# Side-chain replacements in a nanobody against RsfS

The target is the ribosomal silencing factor RsfS.

Target sequence: MQGQALQDFVIDKVDDLKAQDIVALNVQGKSSITDYMVICTGTSTRHVASIADHVVQSSRAAGLIPLGVEGESAADWVVVDLGDVMVHVMQEESRQLYELEKLWG

Starting nanobody: QVQLVESGGALVQPGGSLRLSCAASGFTVRYSIMRWYRQAPGKEREWVAYISGTRGRTSYEDSVKGRFTISRDDARNTVYLQMNSLKPEDTAVYYCAKVDITYDEVTVDSWGQGTQVTVSS

This is the structural model for those sequences.
């Protein structure tokens, strides 16, 4: 599972745990790191951690081992690297402070 | 295949109102960053308003703030621009766009063909 199909899978998994404000981006040819991004928000550090873990465990169960997970311990902003898709799970405060939001306005 | 079709452009008098529509196909607007742009004669295309993500976050360029409202109907996969208190300076071709973000750059993935709005007495 790869490319846009993987992005759709990730959207479904973050939505399973009621992640808020989901945005799906196609960054093919625009980023050297990944092809797609999924950005979403959790309501607490516990919720952020749960969303990220669900993505990780669901990915493993589907036969795709994550290349990396960053930020798990603090869980105010967790990044899950699935190769073709980079998943960002943030608390609202982290979401608002990061330049990703400013780049849209 | 991604398609964006704008409609609703017209000739109106100053102070009038219009509602533009952008029907999208080939992708889901609910998960996308959608913008309205406009291009006045002899000028570059400029950003007007956006709506983004499942929460539907919105923002507006200063000259239209308080007069224009972007919205969407997720069930119809359609984005709207309600334009009130129109001024001659709002005369332009209005474009709907699906956009993507890289590190420091907003890029347009897909454009519609545009709809003409003319505000004159």
């Amino acid at each position: 599972m790869q490319g846009q199909a993987l992005q759709d899978f990730v959207i479904d998994k973050v939505d399973d745990l009621k992640a808020q404000d989901i945005v799906a981006l196609n960054v093919q040819g625009k980023s050297s790191i990944t092809d797609y991004m999924v950005i979403c928000t959790g309501t607490s550090t516990r919720h952020v951690a749960s969303i990220a873990d669900h993505v990780v465990q669901s990915s493993r169960a589907a036969g795709l081992i994550p290349l990396g997970v960053e930020g798990e311990s603090a869980a105010d902003w967790v990044v899950v690297d699935l190769g073709d898709v980079m998943v960002h799970v943030m608390q609202e405060e982290s979401r608002q402070l990061y330049e990703l939001e400013k780049l849209w306005g | 295949q991604v398609q964006l079709v704008e409609s609703g452009g017209a000739l109106v008098q100053p102070g009038g109102s219009l509602r533009l529509s952008c029907a999208a196909s080939g992708f889901t607007v609910r998960y996308s960053i959608m913008r309205w742009y406009r291009q006045a004669p002899g000028k570059e295309r400029e950003w007007v308003a956006y709506i983004s993500g499942t929460r539907g976050r919105t923002s507006y360029e200063d000259s239209v703030k308080g007069r224009f409202t972007i919205s969407r109907d997720d069930a119809r996969n359609t984005v709207y621009l309600q334009m009130n208190s129109l001024k001659p300076e709002d005369t332009a071709v209005y474009y709907c766009a699906k956009v993507d973000i890289t590190y420091d750059e907003v890029t347009v993935d897909s454009w519609g063909q545009g709809t003409q709005v003319t505000v004159s007495s």

All structures and binding effects described here are computed estimates that only experiments could confirm.

## Round 1: T54D/R57K/V106K

In the nanobody's CDR2 loop, T54 hydrogen-bonds to the backbone of target D21 and I22, while R57 forms salt bridges with target D21 and E92. V106, in CDR3, grazes target L103. The variant ranks lower than the starting design, which remains the incumbent. The model cannot place it reliably. One possible cause is repulsion between the new aspartate and target D21.

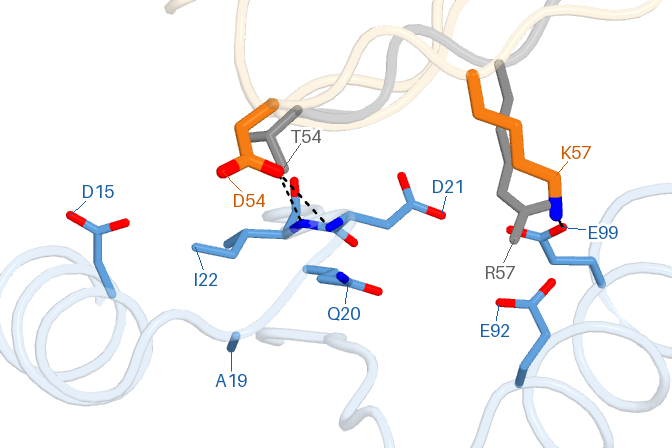
T54D and R57K near target D21, I22 and E92, with old side chains in gray, new ones in orange and target residues in blue. These views use one predicted model apiece and draw its polar contacts as dashes; the text counts only contacts that most of the models share.

## Round 2: I33F/T54Y/R55K

Binder I33, in CDR1, rests against target V23 and L25. T54 holds the target backbone, and its neighbor R55 pairs with target E92. By the model, this combination is less likely to bind. No dependable pose emerges. Two added aromatic rings may crowd closely fitted sites, although no single replacement can be blamed.

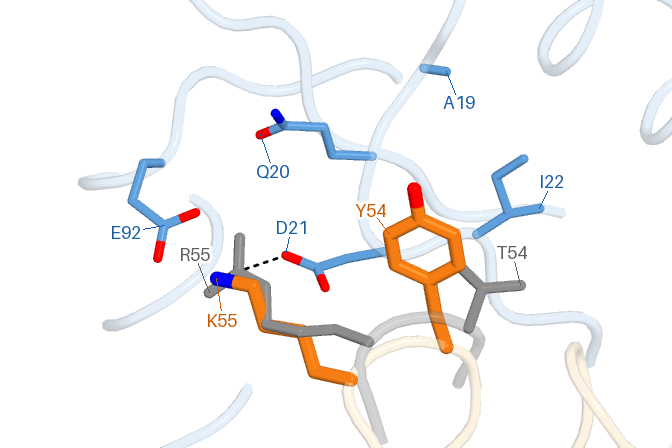
T54Y and R55K beside target D21, I22 and E92.

## Round 3: T54W

Binder T54, which lies against target I22 as well as bonding to its backbone, now changes alone. Tryptophan is predicted to be deleterious. Its contacts cannot be assigned with confidence, but the result suggests that a bulky indole prevents the loop from approaching the target backbone closely.

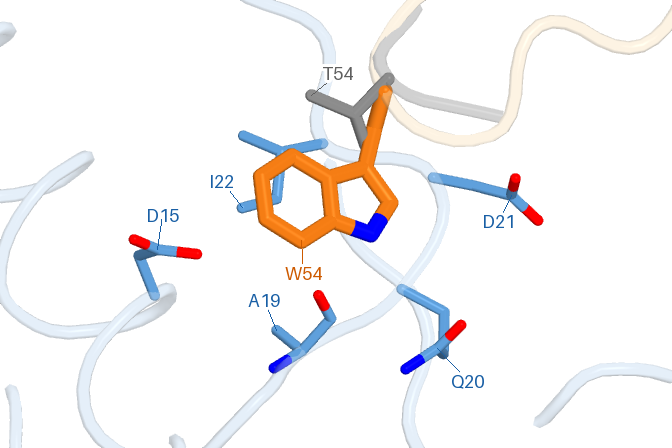
T54W with target Q20, D21 and I22.

## Round 4: I33F/Y103R/V106I

Binder I33 contacts the hydrophobic target pair V23 and L25. In CDR3, Y103 has no lasting partner and V106 only brushes target L103. The result is expected to be a weaker binder. Its placement is uncertain, and the phenylalanine shared with round 2 is a plausible but unproven cause.

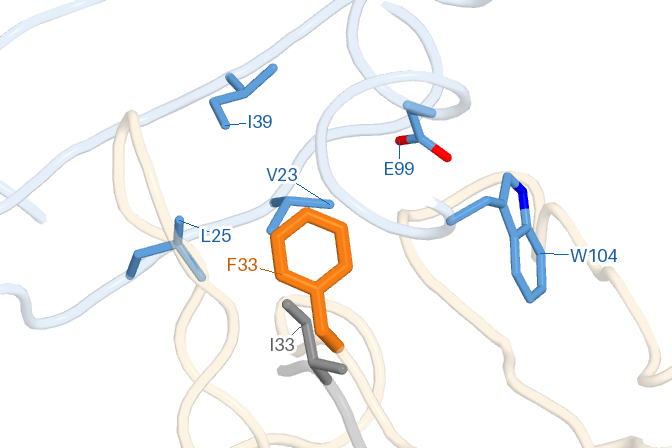
I33F among target V23, L25, I39 and W104.

## Round 5: R35L/G53L/T54V

Binder R35 lightly touches target L103, G53 skims target D21 through V23, and T54 supplies hydrogen bonds to the same segment. These replacements rank lower than the incumbent, and the model settles on no clear complex. Valine keeps threonine's shape but lacks its hydroxyl, while leucine needs far more room than glycine. Either change could disturb CDR2.

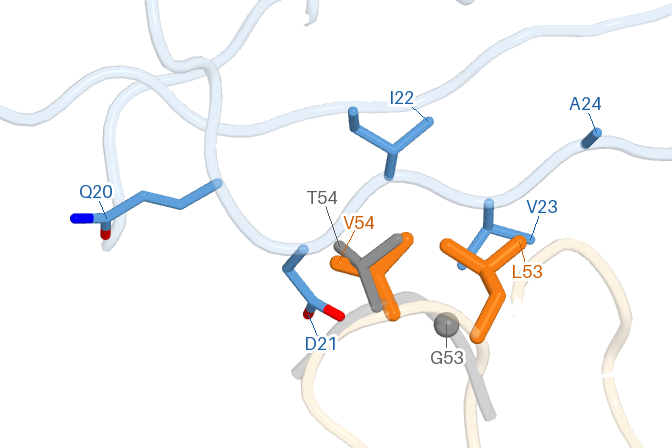
T54V and G53L, laid onto the earlier design's pose, near target D21, I22 and V23.

## Round 6: R55G/T102V/D109E

Binder R55 contacts target D21 and forms a salt bridge with target E92. In CDR3, T102 leans on target K30, and D109 has no consistent partner. The combination is predicted to be beneficial and becomes the incumbent.

Binder V102 now meets target V27, E109 just reaches target N26, and G55 retains only a faint contact with target D21. A nonpolar valine suits its new hydrophobic neighbor, which may contribute to the gain. The lost salt bridge appears dispensable in this setting.

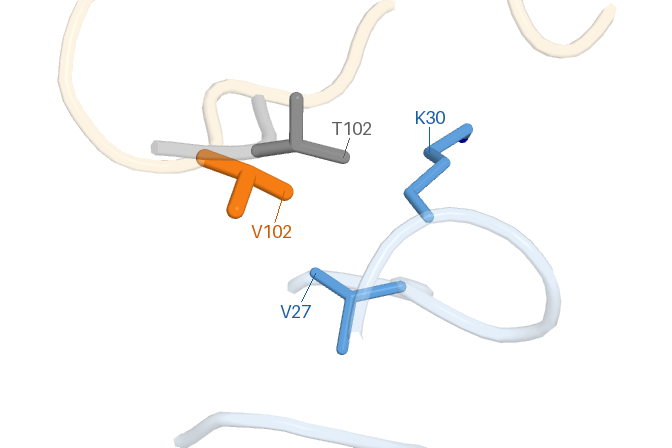
T102V next to target V27 and K30.

## Round 7: Y31W

Binder Y31, in CDR1, lies against target I11 and I22 and shares a main-chain hydrogen bond with target A24. With tryptophan here, the design ranks far lower than the incumbent. No reliable binding geometry is found. The larger ring may be unable to fit against both isoleucines while keeping the backbones aligned.

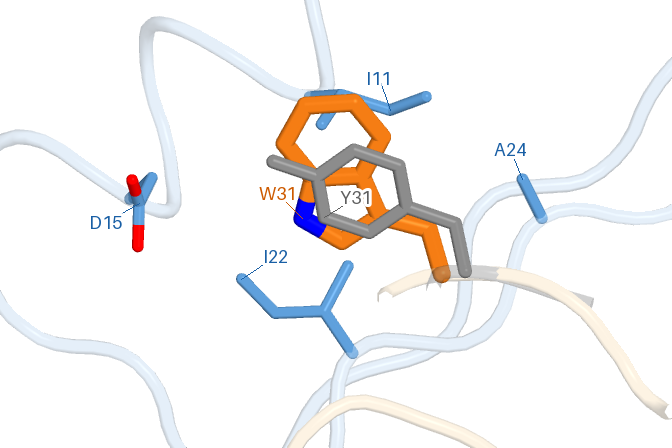
Y31W near target I11, I22 and A24.

## Round 8: Y31F/R35K/Y50H

Binder Y31 covers target I11 and I22, R35 grazes target L103 and W104, and Y50 makes no persistent contact. The model finds this variant less likely to bind.

Binder F31 preserves the tyrosine's contacts, including the bond to target A24. K35 and H50 lightly touch target L103, and framework W47 gains contact with target G105. These contacts do not explain the decline.

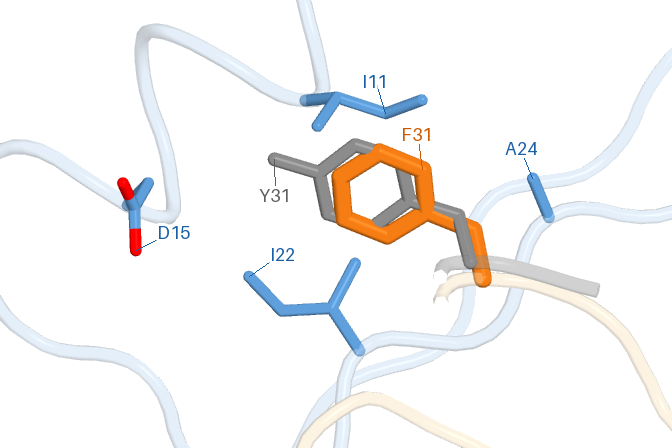
Y31F with target I11, D15, I22 and A24.

## Round 9: I33F/V102S/T107I

Binder I33 sits against target V23 and L25, V102 meets target V27, and T107 both touches and hydrogen-bonds to target K30. A much weaker binder is expected, with no trustworthy pose. Serine could weaken the nonpolar contact at position 102, and phenylalanine may crowd position 33, but their effects cannot be separated from that of T107I.

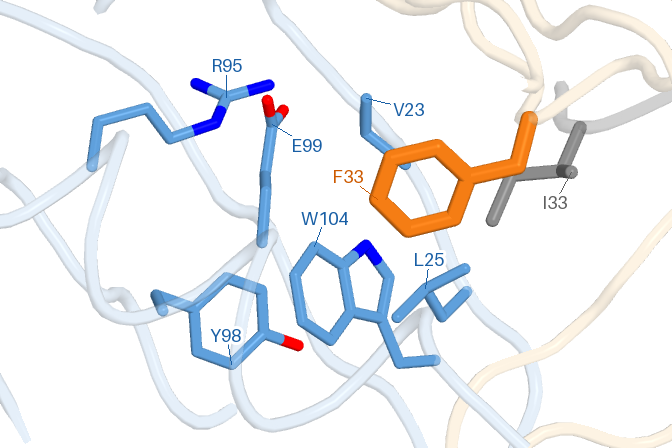
I33F with target V23, L25, Y98 and W104.

## Round 10: Y31F/G53V/D100Y

Binder D100, in CDR3, contacts target L25 and N26, bonds to the latter's backbone and forms a salt bridge with target K30. Y31 covers target I11 and I22, while G53 skims target I22 and V23. The set is predicted to be strongly deleterious. The complex is left unresolved. Added bulk at binder position 53 or 100 is a reasonable suspect, as is the lost carboxylate.

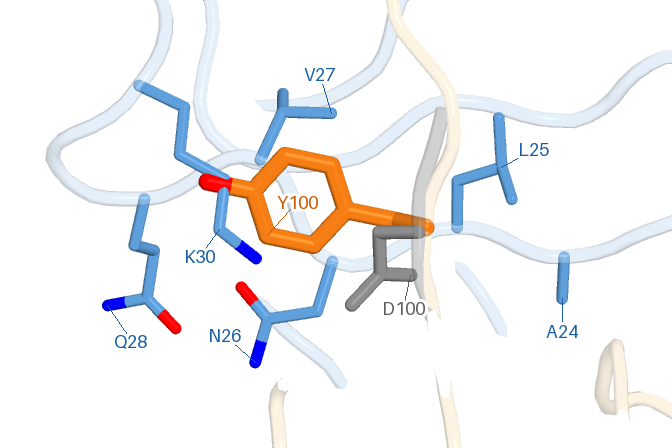
D100Y, superimposed on the earlier design's pose, beside target L25, N26 and K30.

## Round 11: G53A/Y103H/T107I

Binder G53 lies close to target I22 and V23, Y103 has a marginal contact with the target's I33, and T107 bonds to target K30. This variant ranks far lower and cannot be positioned with confidence. Even a methyl group may be too much at position 53, although T107I, shared with round 9, is another candidate.

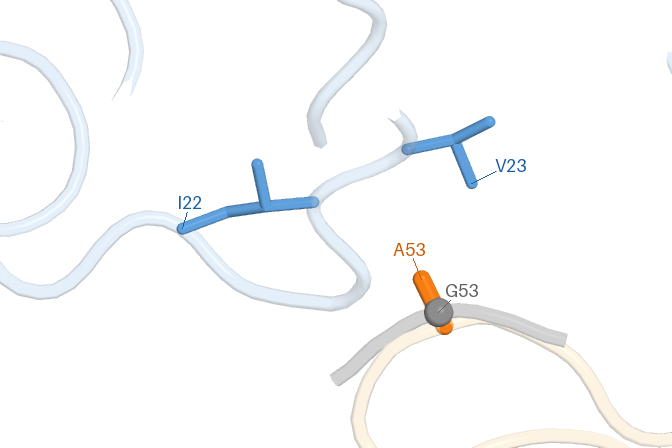
G53A beside target I22 and V23.

## Round 12: D104V

Binder D104 lies in CDR3 and has no stable contact with the target. Valine makes the design much less likely to bind, by the model. No convincing pose remains, and direct contacts offer no explanation. A hydrophobic, beta-branched residue here might alter the shape of the loop that presents the neighboring side chains.

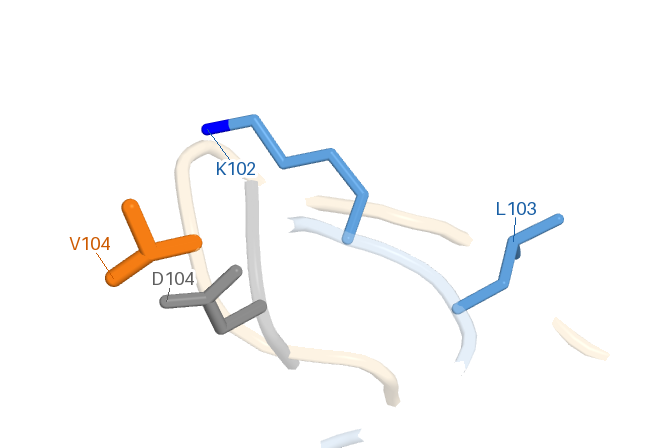
D104V with target K102 and L103.

## Round 13: T107F

Binder T107 rests on target K30 and hydrogen-bonds to it. Phenylalanine ranks higher, and this replacement is carried forward.

The ring lies against target K30 without the hydrogen bond, and binder D100 also loses its salt bridge to that lysine. A broad aromatic face along the lysine's methylene chain may more than repay both losses. Isoleucine, tried only alongside other replacements, offers no such face.

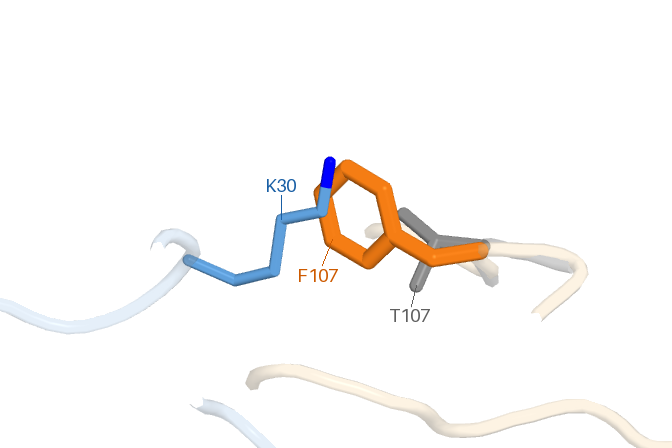
T107F beside target K30.

## Round 14: I101L

Binder I101, in CDR3, nestles against target L103 and W104. Its isomer leucine is expected to give a weaker binder, so the incumbent stands. L101 keeps the contact with target L103 but loses the tryptophan. Since size and hydrophobicity hardly change, the position of the branch probably matters.

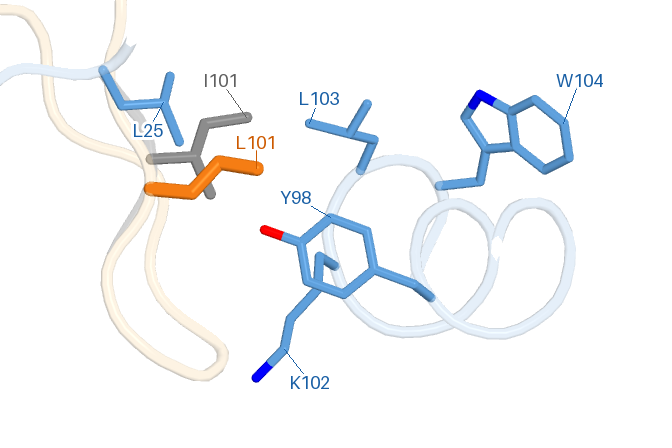
I101L near target K102, L103 and W104.

## Round 15: T54S

Binder T54 still bonds to the backbone of target D21 and I22 and touches the isoleucine. Serine is predicted to be beneficial and joins the incumbent.

S54 makes the same contacts, so these alone do not account for the gain. Keeping the hydroxyl while shedding a methyl group may ease the fit. That reading agrees with the lower ranks of designs carrying aspartate, valine, tyrosine or tryptophan here.

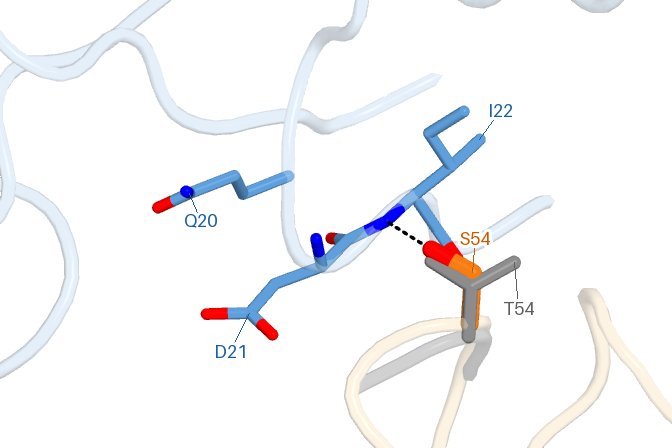
T54S alongside target Q20, D21 and I22.

## Round 16: M34V/S52A/Y103G

Binder M34, in CDR1, has no regular target partner. S52 brushes target V23, and the backbone of Y103 hydrogen-bonds to target K102. By the model, the variant is more likely to bind, and all three replacements are kept.

None of the new residues holds a lasting target contact, so the benefit may be indirect. Smaller side chains could let the loops settle differently, with glycine allowing CDR3 additional backbone conformations.

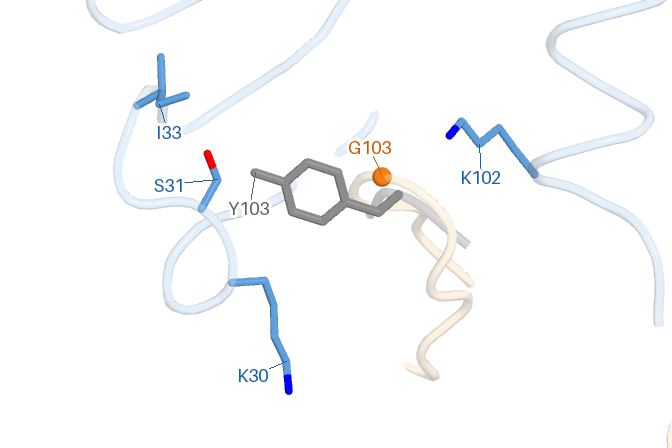
Y103G near target K30, S31, I33 and K102.

## Round 17: R30K/D100E/D104S

Binder R30 grazes target I22, and D104 now grazes target E101. D100 contacts target L25 and N26 and bonds to the latter's backbone. The combination is predicted to be neutral, and the incumbent is retained.

Binder E100 reproduces the aspartate's contacts, the new lysine still brushes target I22, and S104 has no steady partner. Preserved contacts probably explain the similar rank. The tolerance of serine suggests that round 12 reflects valine's character more than the loss of charge.

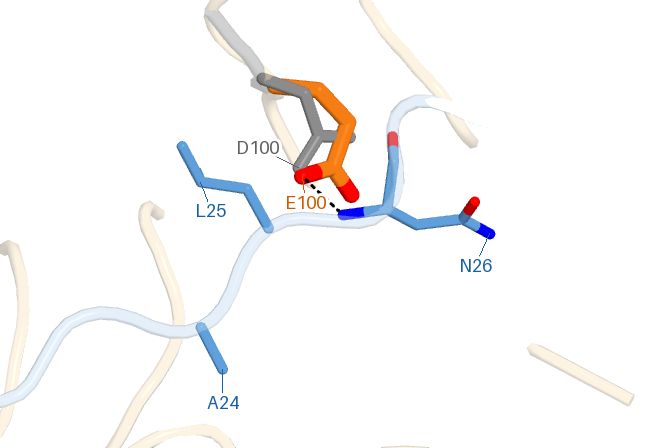
D100E with target A24, L25 and N26.

## The resulting design

The best design is the incumbent from round 16, carrying M34V/S52A/T54S/R55G/T102V/Y103G/T107F/D109E. It ranks far higher than the starting nanobody, and its interface is predicted with confidence.

Final sequence: QVQLVESGGALVQPGGSLRLSCAASGFTVRYSIVRWYRQAPGKEREWVAYIAGSGGRTSYEDSVKGRFTISRDDARNTVYLQMNSLKPEDTAVYYCAKVDIVGDEVFVESWGQGTQVTVSS

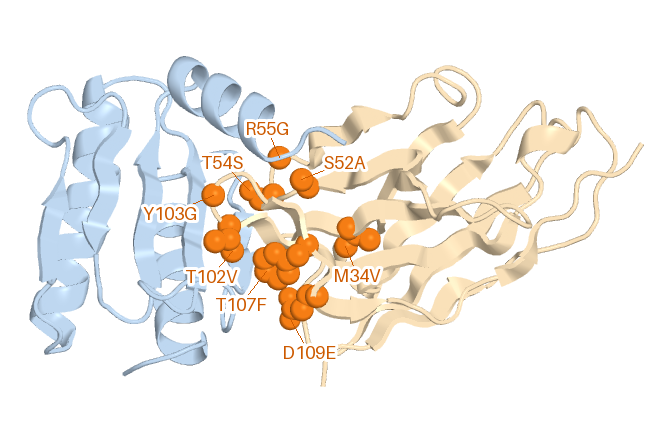
The whole final complex, with the target in pale blue, the binder in pale orange and side chains that differ from the start as orange spheres.

## What RsfS asks of a binder

The predictions favor a binder that follows target D21 through N26, combining hydrogen bonds to the backbone with closely fitted nonpolar contacts. Binder position 54 does best with a small hydroxyl side chain, serine ahead of threonine. Tyrosine at 31 covers target I11 and I22, and isoleucine at 33 covers target V23 and L25. An acidic residue at 100 bonds to the backbone of target N26, with either aspartate or glutamate apparently serving.

Elsewhere in CDR3, the favored design places isoleucine at 101 against target K102, valine at 102 against target V27 and K30, and phenylalanine at 107 against target K30. Binder E109 hydrogen-bonds to target N26, while binder R35 and W47 engage the target's terminal W104 and G105. Of the retained replacements, only T54S and T107F show a predicted benefit in isolation.

The model disfavors tryptophan at binder positions 31 and 54, leucine at 101 and valine at 104. Phenylalanine at 33, isoleucine at 107 and larger residues in place of G53 also warrant caution, although that evidence comes only from combinations. Overall, the predictions appear to reward close fit and backbone hydrogen bonding more than the preservation of every salt bridge.